The target is a bacterial restriction modification system DNA specificity domain-containing protein.

Target sequence: MRDSDSKEILKYVEIGDVTRYGLITKFITGTIDELPTRGEYRIAEGDILMAINNSSRGTVVMTPKEFDGAICTSGFYVIRPKNADEGHLLWYTLRSEVCRKQIYYLAQTASQPELKKDGWETYFKIPFPVGKNRSQAIKESIAFQAHLSALLNADNYRWSL

Starting minibinder: SSADLSDEQLEAAVEEVLREARAQGLDPSLVLVLVIFPDGEYHWYLPVLHDDEIVEIIEVEPN

Modelled complex:
Amino acid sequence: MRDSDSKEILKYVEIGDVTRYGLITKFITGTIDELPTRGEYRIAEGDILMAINNSSRGTVVMTPKEFDGAICTSGFYVIRPKNADEGHLLWYTLRSEVCRKQIYYLAQTASQPELKKDGWETYFKIPFPVGKNRSQAIKESIAFQAHLSALLNADNYRWSL
Amino acid sequence: SSADLSDEQLEAAVEEVLREARAQGLDPSLVLVLVIFPDGEYHWYLPVLHDDEIVEIIEVEPN
């Protein structure tokens, strides 16, 4: 996960760099050796990042194109979707009120304050109502991600100049 | 990973989800269960109920 050319400049994202709606508003850059050791996961466009900690915000991010190949903190739980439609369905499902309550209780009761692959003895178990139109959920996620991408690009343009 | 989940553990996980679904006012017979493991592997399950008891758990595609 931390494999990289020692000279490659990477973006690094922490939980505090993301708004509650999944917009990445800041990041740092550096080589693999310069970045924090908590930067354990190499992420790709479309990856689902979940920020679950003691202050539980329930933040769910679908990794935008601009952060393909970035590094994120081990404080994110990273899910690699099998395809784009499943990524959108995961994003939609994980943001549901029913799921958000489950995530909150897991974060409050886990022996680990954050989701970590090696120490995780529980797993997320999230209901999705069968009668809910899954195609519509996917379309809603697509539209939402397009909106976030527009905000991200506008913000980057304003701040990067 | 899903490979380490016994039938008993899966049933217990699904029971927990169904309890939460009931608490939220959902019909537990009309619920898919998304299980996400620490390594990021995920699966969708359909619990099959008879008299409000799980009689079978079927792995399904979500689409």

All structures and binding outcomes described here are computed rather than measured.

The first mutant is L34G/Y42R, with the starting design as the reference. Binder L34, on the first strand, touches target L90, T93 and I126. Binder Y42, on the second, lies against target I79, P81 and L90 and hydrogen-bonds to E86 and the K82 backbone. From what the model says, the pair likely has little effect on binding, and the reference stays. G34 keeps only its backbone bond to target I126, while R42 forms a salt bridge with target E86 and bonds to the R80 backbone. These polar links may offset the lost packing.

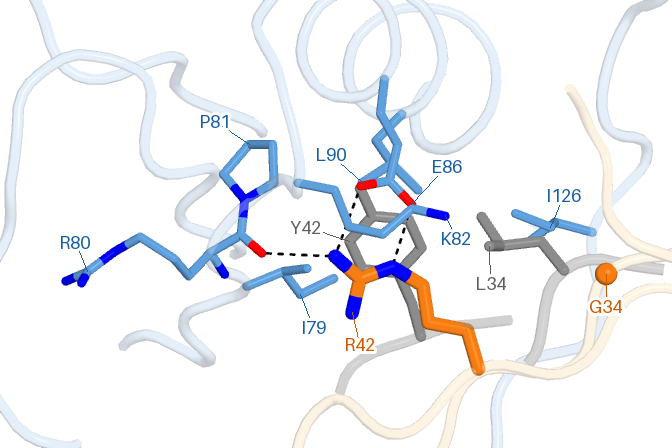
Y42R and L34G, with old side chains gray, new ones orange, and target residues including R80, E86 and I126 blue. Here and below, any dashes link polar atoms that lie close in one sampled model; the text follows the consensus of the predictions, so the two can differ.

V17M/G40D alters binder V17, a helix residue resting on target K125 and P127, and binder G40, which grazes target V78 and I79. Evaluated computationally, the pair hurts binding. The model cannot place this binder reliably, so contacts offer no explanation.

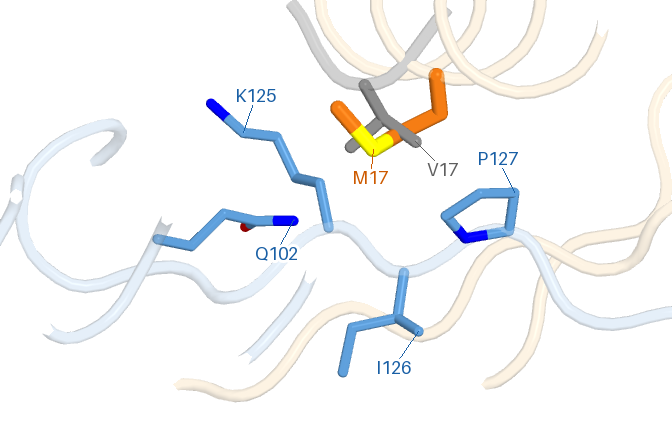
V17M beside target Q102, K125, I126 and P127.

V17R/V31M changes the same helix position along with binder V31, which meets target P127 from the first strand. The substitutions reduce predicted affinity. No dependable complex emerges; one possibility is that the longer side chains crowd the proline.

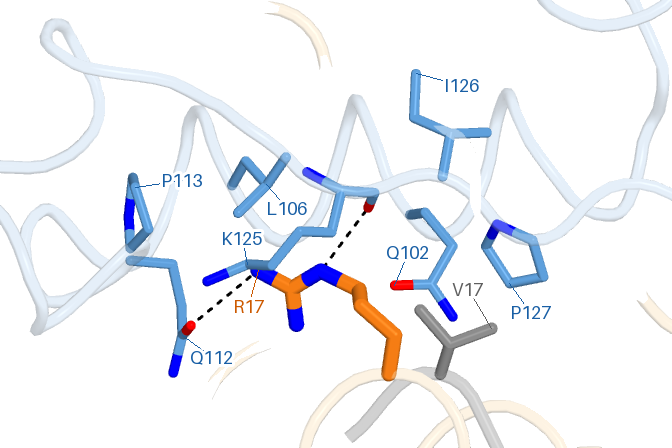
V17R with target residues including Q102, K125 and P127.

In Q24R/L30N, binder Q24 starts out brushing target V98 from the helix, and binder L30, in a loop, shares a backbone hydrogen bond with target V130. Incorporating both is expected to boost affinity greatly, and this mutant becomes the reference. R24 lies against target V98 and forms a salt bridge with E97, despite the like charge of K101 nearby. N30 keeps the backbone bond. The new contacts belong to the arginine, but neither change is tested alone.

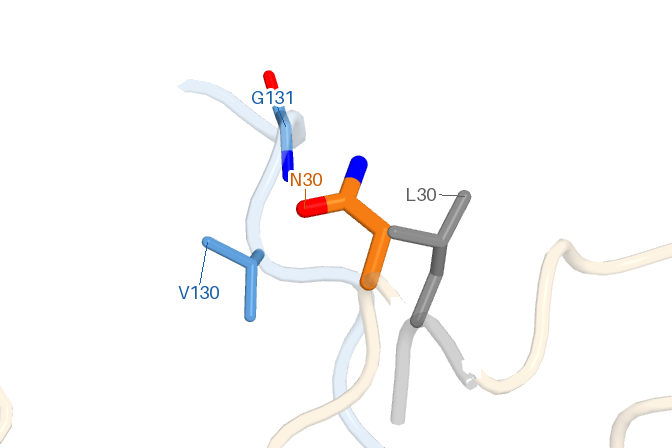
L30N beside target V130 and G131.

F37Y/Y42L changes binder F37, which leans on target Y123, and Y42, the hydrogen-bond partner of target K82 and E86. The binder bearing both is predicted to stick far less well than the reference. Y37 still meets target Y123, but L42 reaches only target L90. Leucine is shorter and has no hydroxyl, which may account for the loss, though F37Y could contribute.

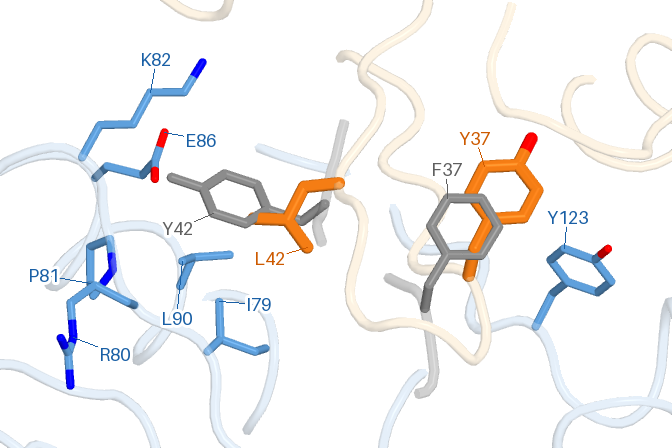
Y42L and F37Y with target residues including K82, E86, L90 and Y123.

A12R/V17A pairs two helix changes: binder A12 has no steady target contact, and V17 sits on target K125 and P127. According to the model, the pair likely enhances binding, and it joins the reference. R12 grazes target W120, A17 retains target K125, and binder A21 now reaches target P127. A smaller residue at 17 may let the helix settle more comfortably, although the two effects are not separated.

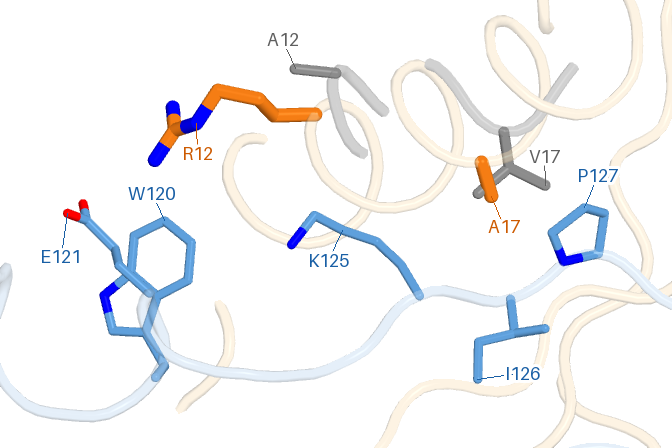
V17A and A12R with target residues including W120, K125 and P127.

Y42M alone replaces the binder tyrosine that spans target I79, P81, K82, E86 and L90. In the computed evaluation, it hurts binding. M42 touches target I79 and L90 but makes neither hydrogen bond, suggesting that hydrophobic contact alone is not enough here.

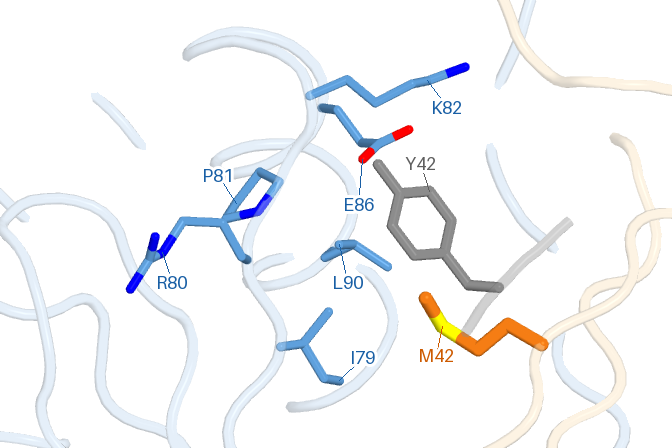
Y42M among target I79, R80, P81, K82, E86 and L90.

A13L changes a binder helix residue that faces target Y123 and K125. The substitution greatly enhances predicted affinity and is carried into the reference. L13 keeps both partners, and binder L34 gains contact with target L94. Leucine probably covers the tyrosine ring and the lysine's hydrocarbon stem more fully than alanine's methyl group can.

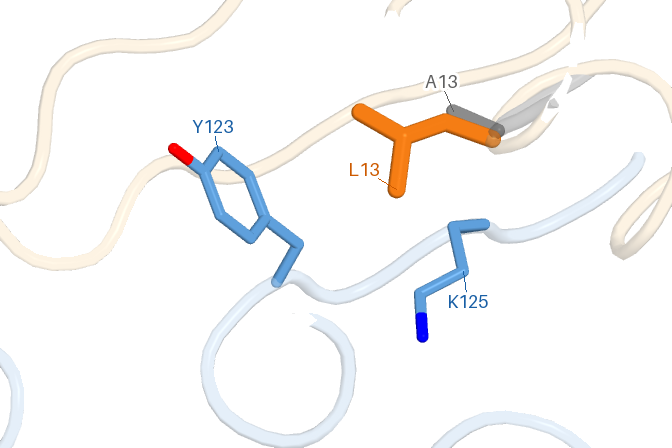
A13L beside target Y123 and K125.

V31I/Y42M alters binder V31, now only skimming target F128, P129 and V130, and Y42, still bonded to target K82 and E86. Incorporating the pair is expected to reduce affinity sharply. The binding geometry is uncertain. Y42M is already unfavorable alone, and the share due to V31I is unknown.

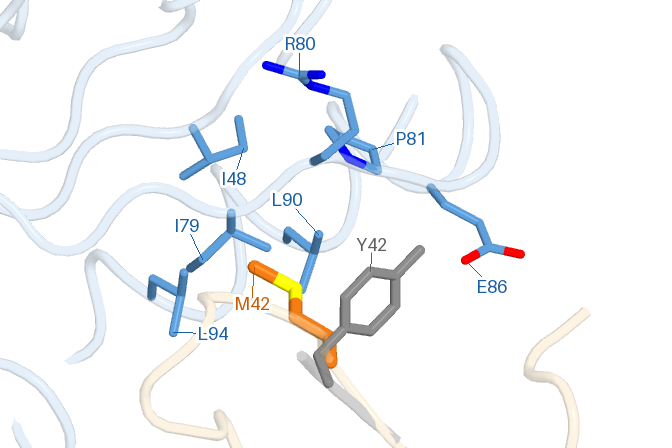
Y42M laid onto the earlier design's pose, near target I79, P81, E86 and L90.

A17F/L34F puts aromatic rings at binder A17, next to target K125, and binder L34, which nestles against target L90, T93 and L94. This binder is predicted to hold on far more weakly than the reference. It finds no reliable placement, and either ring could be too bulky for its site.

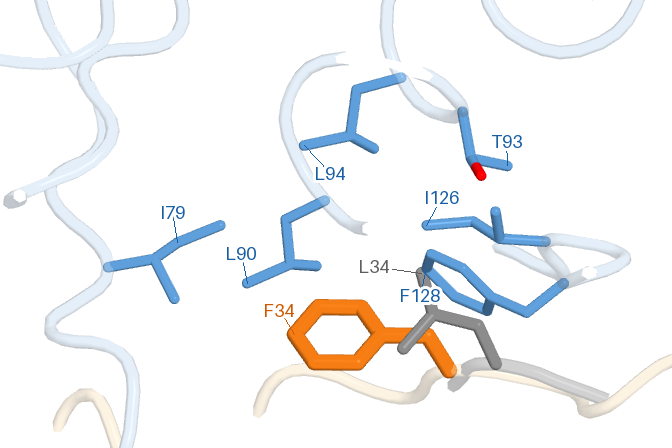
L34F among target I79, L90, T93, L94, I126 and F128.

R12F/E20I removes two charges from the binder helix, where R12 rests on target W120 and E20 on target V98. The model indicates that binding is likely about unchanged, so the reference stands. Both contacts persist, with F12 adding target E121 and I20 adding target P127, but binder E16 loses its salt bridge to target K125. The gains and losses may cancel.

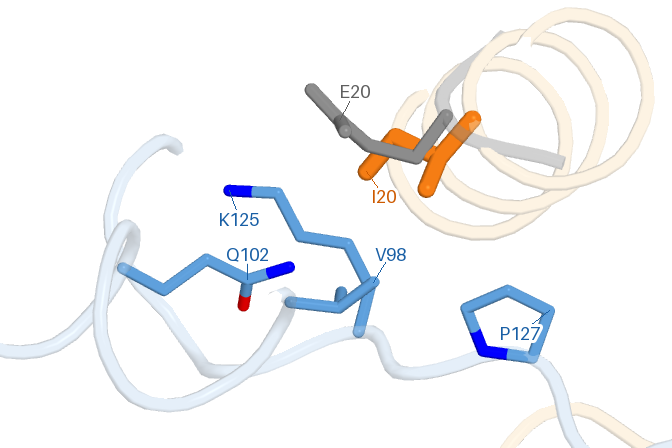
E20I beside target V98, Q102, K125 and P127.

L34F/Y42E changes the binder leucine on target L90, T93 and L94 and the tyrosine bonded to target K82 and E86. When evaluated, the pair badly hurts predicted binding. The binder shifts, F34 lies against target F124 instead, and E42 has no lasting contact. Target E86 plausibly repels the glutamate, and the ring may fit poorly where leucine sat.

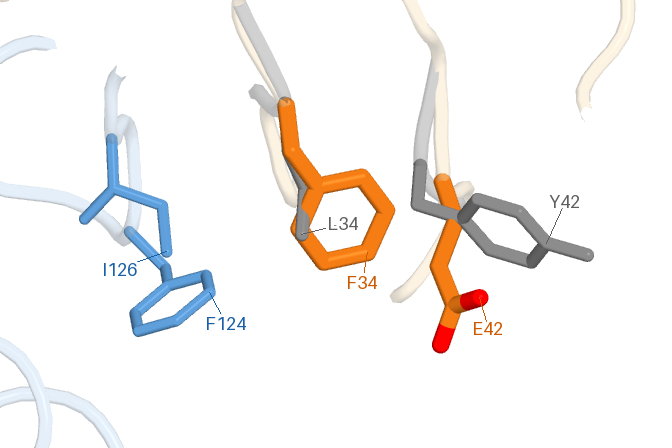
L34F and Y42E, with the old binder laid onto the new pose, near target F124 and I126.

R12I/A21W alters binder R12, on target W120, and binder A21, on target P127. These substitutions strongly reduce modelled affinity. I12 keeps its partner and W21 adds target P129, while binder L34 and P38 lose target L94 and T122, respectively. Tryptophan may disturb the fit, but the contacts do not clearly explain so large a drop.

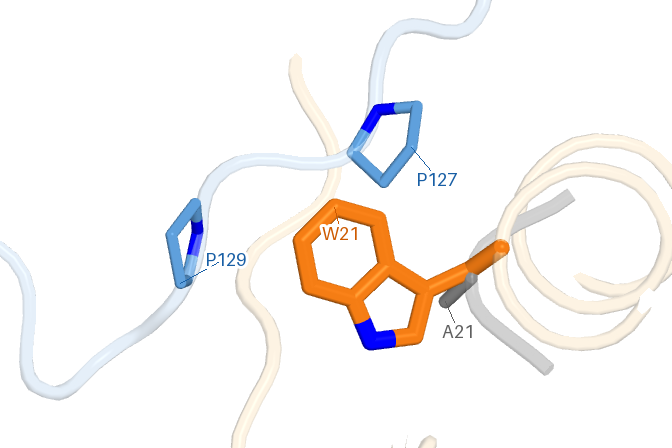
A21W beside target P127 and P129.

L5K changes a binder loop residue that lies against target Y123. Incorporating it is predicted to lower affinity substantially. K5 makes no stable contact, and binder R12 loses target W120. Binder Q9 picks up a hydrogen bond to target Y123, which apparently cannot replace leucine's hydrophobic cover of the ring.

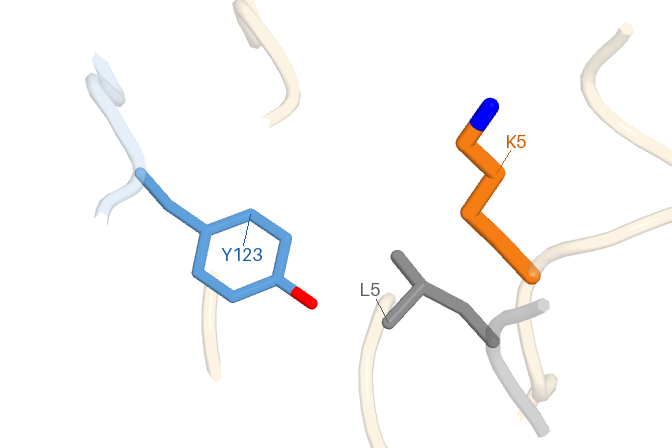
L5K beside target Y123.

A17I enlarges only the binder alanine that touches target K125. The resulting binder is expected to stick far worse than the reference, and the model settles on no trustworthy arrangement. As a single change, this is the clearest sign that space at 17 is probably tight, consistent with the earlier mutants carrying methionine, arginine or phenylalanine there.

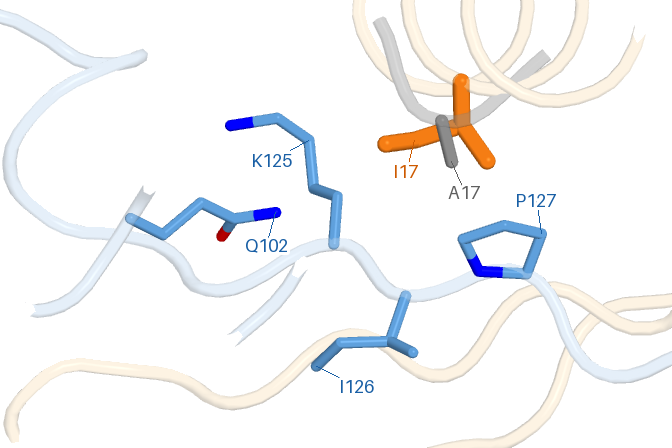
A17I beside target Q102, K125, I126 and P127.

A17I/F37M repeats that change next to target K125 and also replaces the binder ring on target Y123. By the model's account, the pair likely diminishes binding severely. Placement is again unreliable. A17I could suffice to explain this, so little is learned about M37.

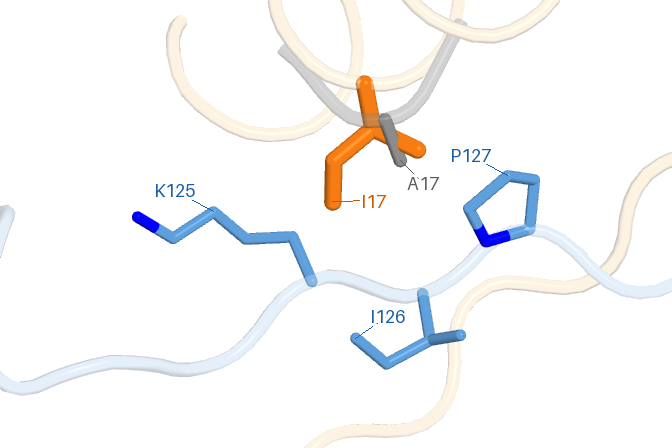
A17I laid onto the earlier design's pose, near target K125, I126 and P127.

L26Y changes the binder loop residue resting on target P129. In the calculation it neither helps nor hurts binding appreciably, and it is not kept. Y26 meets the same proline, while binder L32 loses target V130. This position seems to have room for a ring without profiting from it.

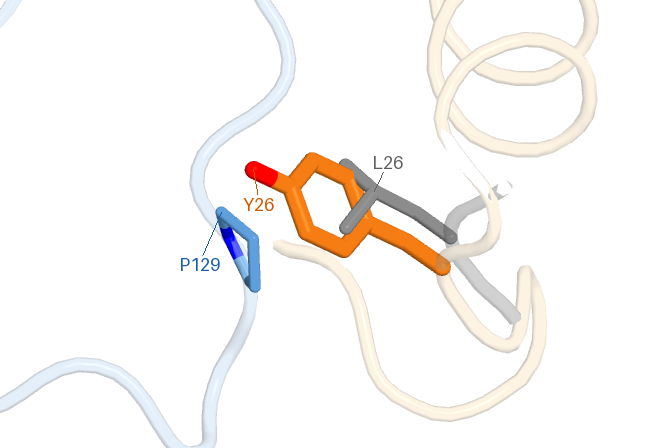
L26Y beside target P129.

N30F/F37T alters binder N30, backbone-bonded to target V130, and binder F37, on target Y123. The substitutions greatly reduce predicted affinity. F30 adds contacts with target V130, K132 and N133, and T37 still touches target Y123, but the binder shifts and its R24 leaves target E97 and V98. The new loop contacts may displace the helix, or threonine may cover the tyrosine too sparsely.

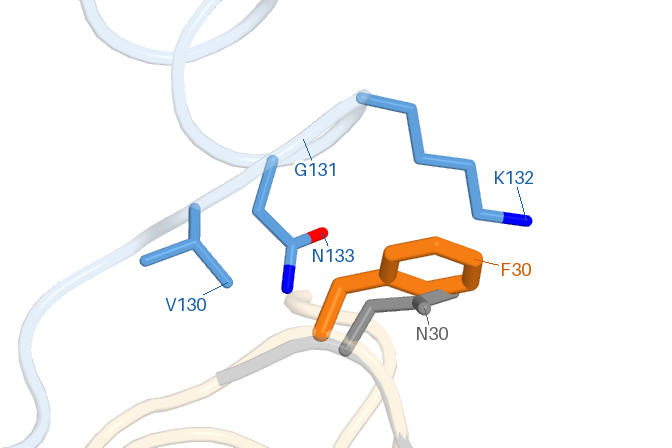
N30F, with the old binder laid onto the new pose, near target V130, G131, K132 and N133.

E16S/F37I changes binder E16, salt-bridged to target K125, and again the phenylalanine on target Y123. Incorporating both is expected to cut affinity sharply. Each new residue still touches its partner, but the salt bridge is gone, and binder R12 and R24 lose target W120 and E97, respectively. Losing the charge, the flat ring or both could be responsible.

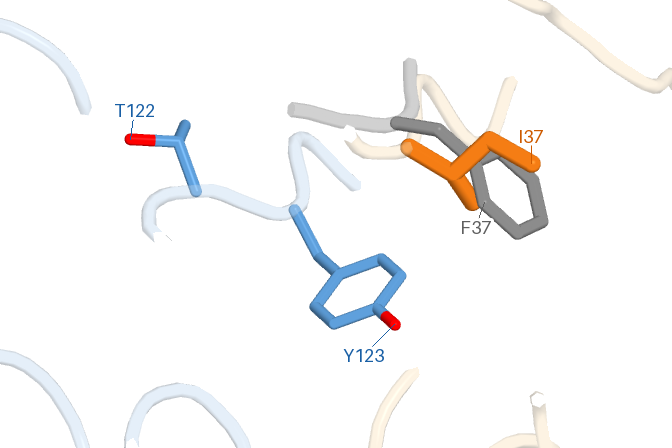
F37I beside target T122 and Y123.

The best design overall is the last reference, A12R/A13L/V17A/Q24R/L30N. It is predicted to bind far better than the starting design, with a confidently modelled interface.

Final sequence: SSADLSDEQLERLVEEALREARARGLDPSNVLVLVIFPDGEYHWYLPVLHDDEIVEIIEVEPN

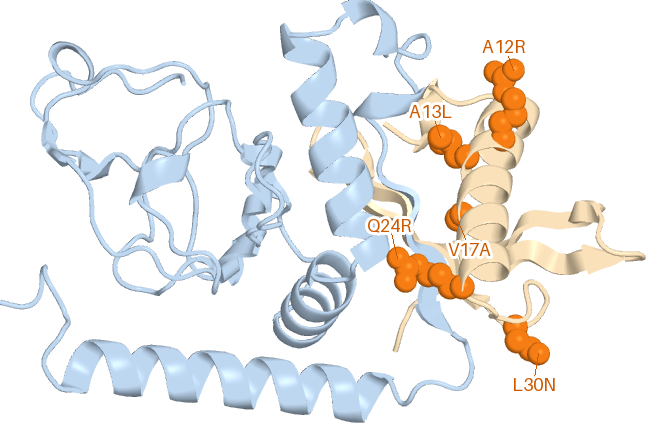
The whole final complex, with the target pale blue, the binder pale orange and side chains that differ from the start as orange spheres.

The predictions favor a binder whose residues 30, 32, 34 and 36 pair by backbone hydrogen bonds with target V130, F128, I126 and F124. Around target Y123 they favor hydrophobic cover, with leucine at binder positions 5 and 13 each supported by a single change. Binder F37 and the E16 salt bridge to target K125 look worth keeping, as does R24 near target E97 together with N30, though that evidence comes from paired changes. Binder position 17 does best small. Position 42 favors a side chain that can bond to target E86 and the nearby loop backbone, namely tyrosine or possibly arginine.

The predictions argue against anything larger than valine at binder position 17, lysine at 5, and aliphatic or acidic residues at 42. Less certainly, they also disfavor bulky rings at 21, 30 and 34. Extra hydrophobic bulk appears to pay at 13, but the changes tried at 12, 20 and 26 show no predicted gain from more hydrophobic or aromatic surface there.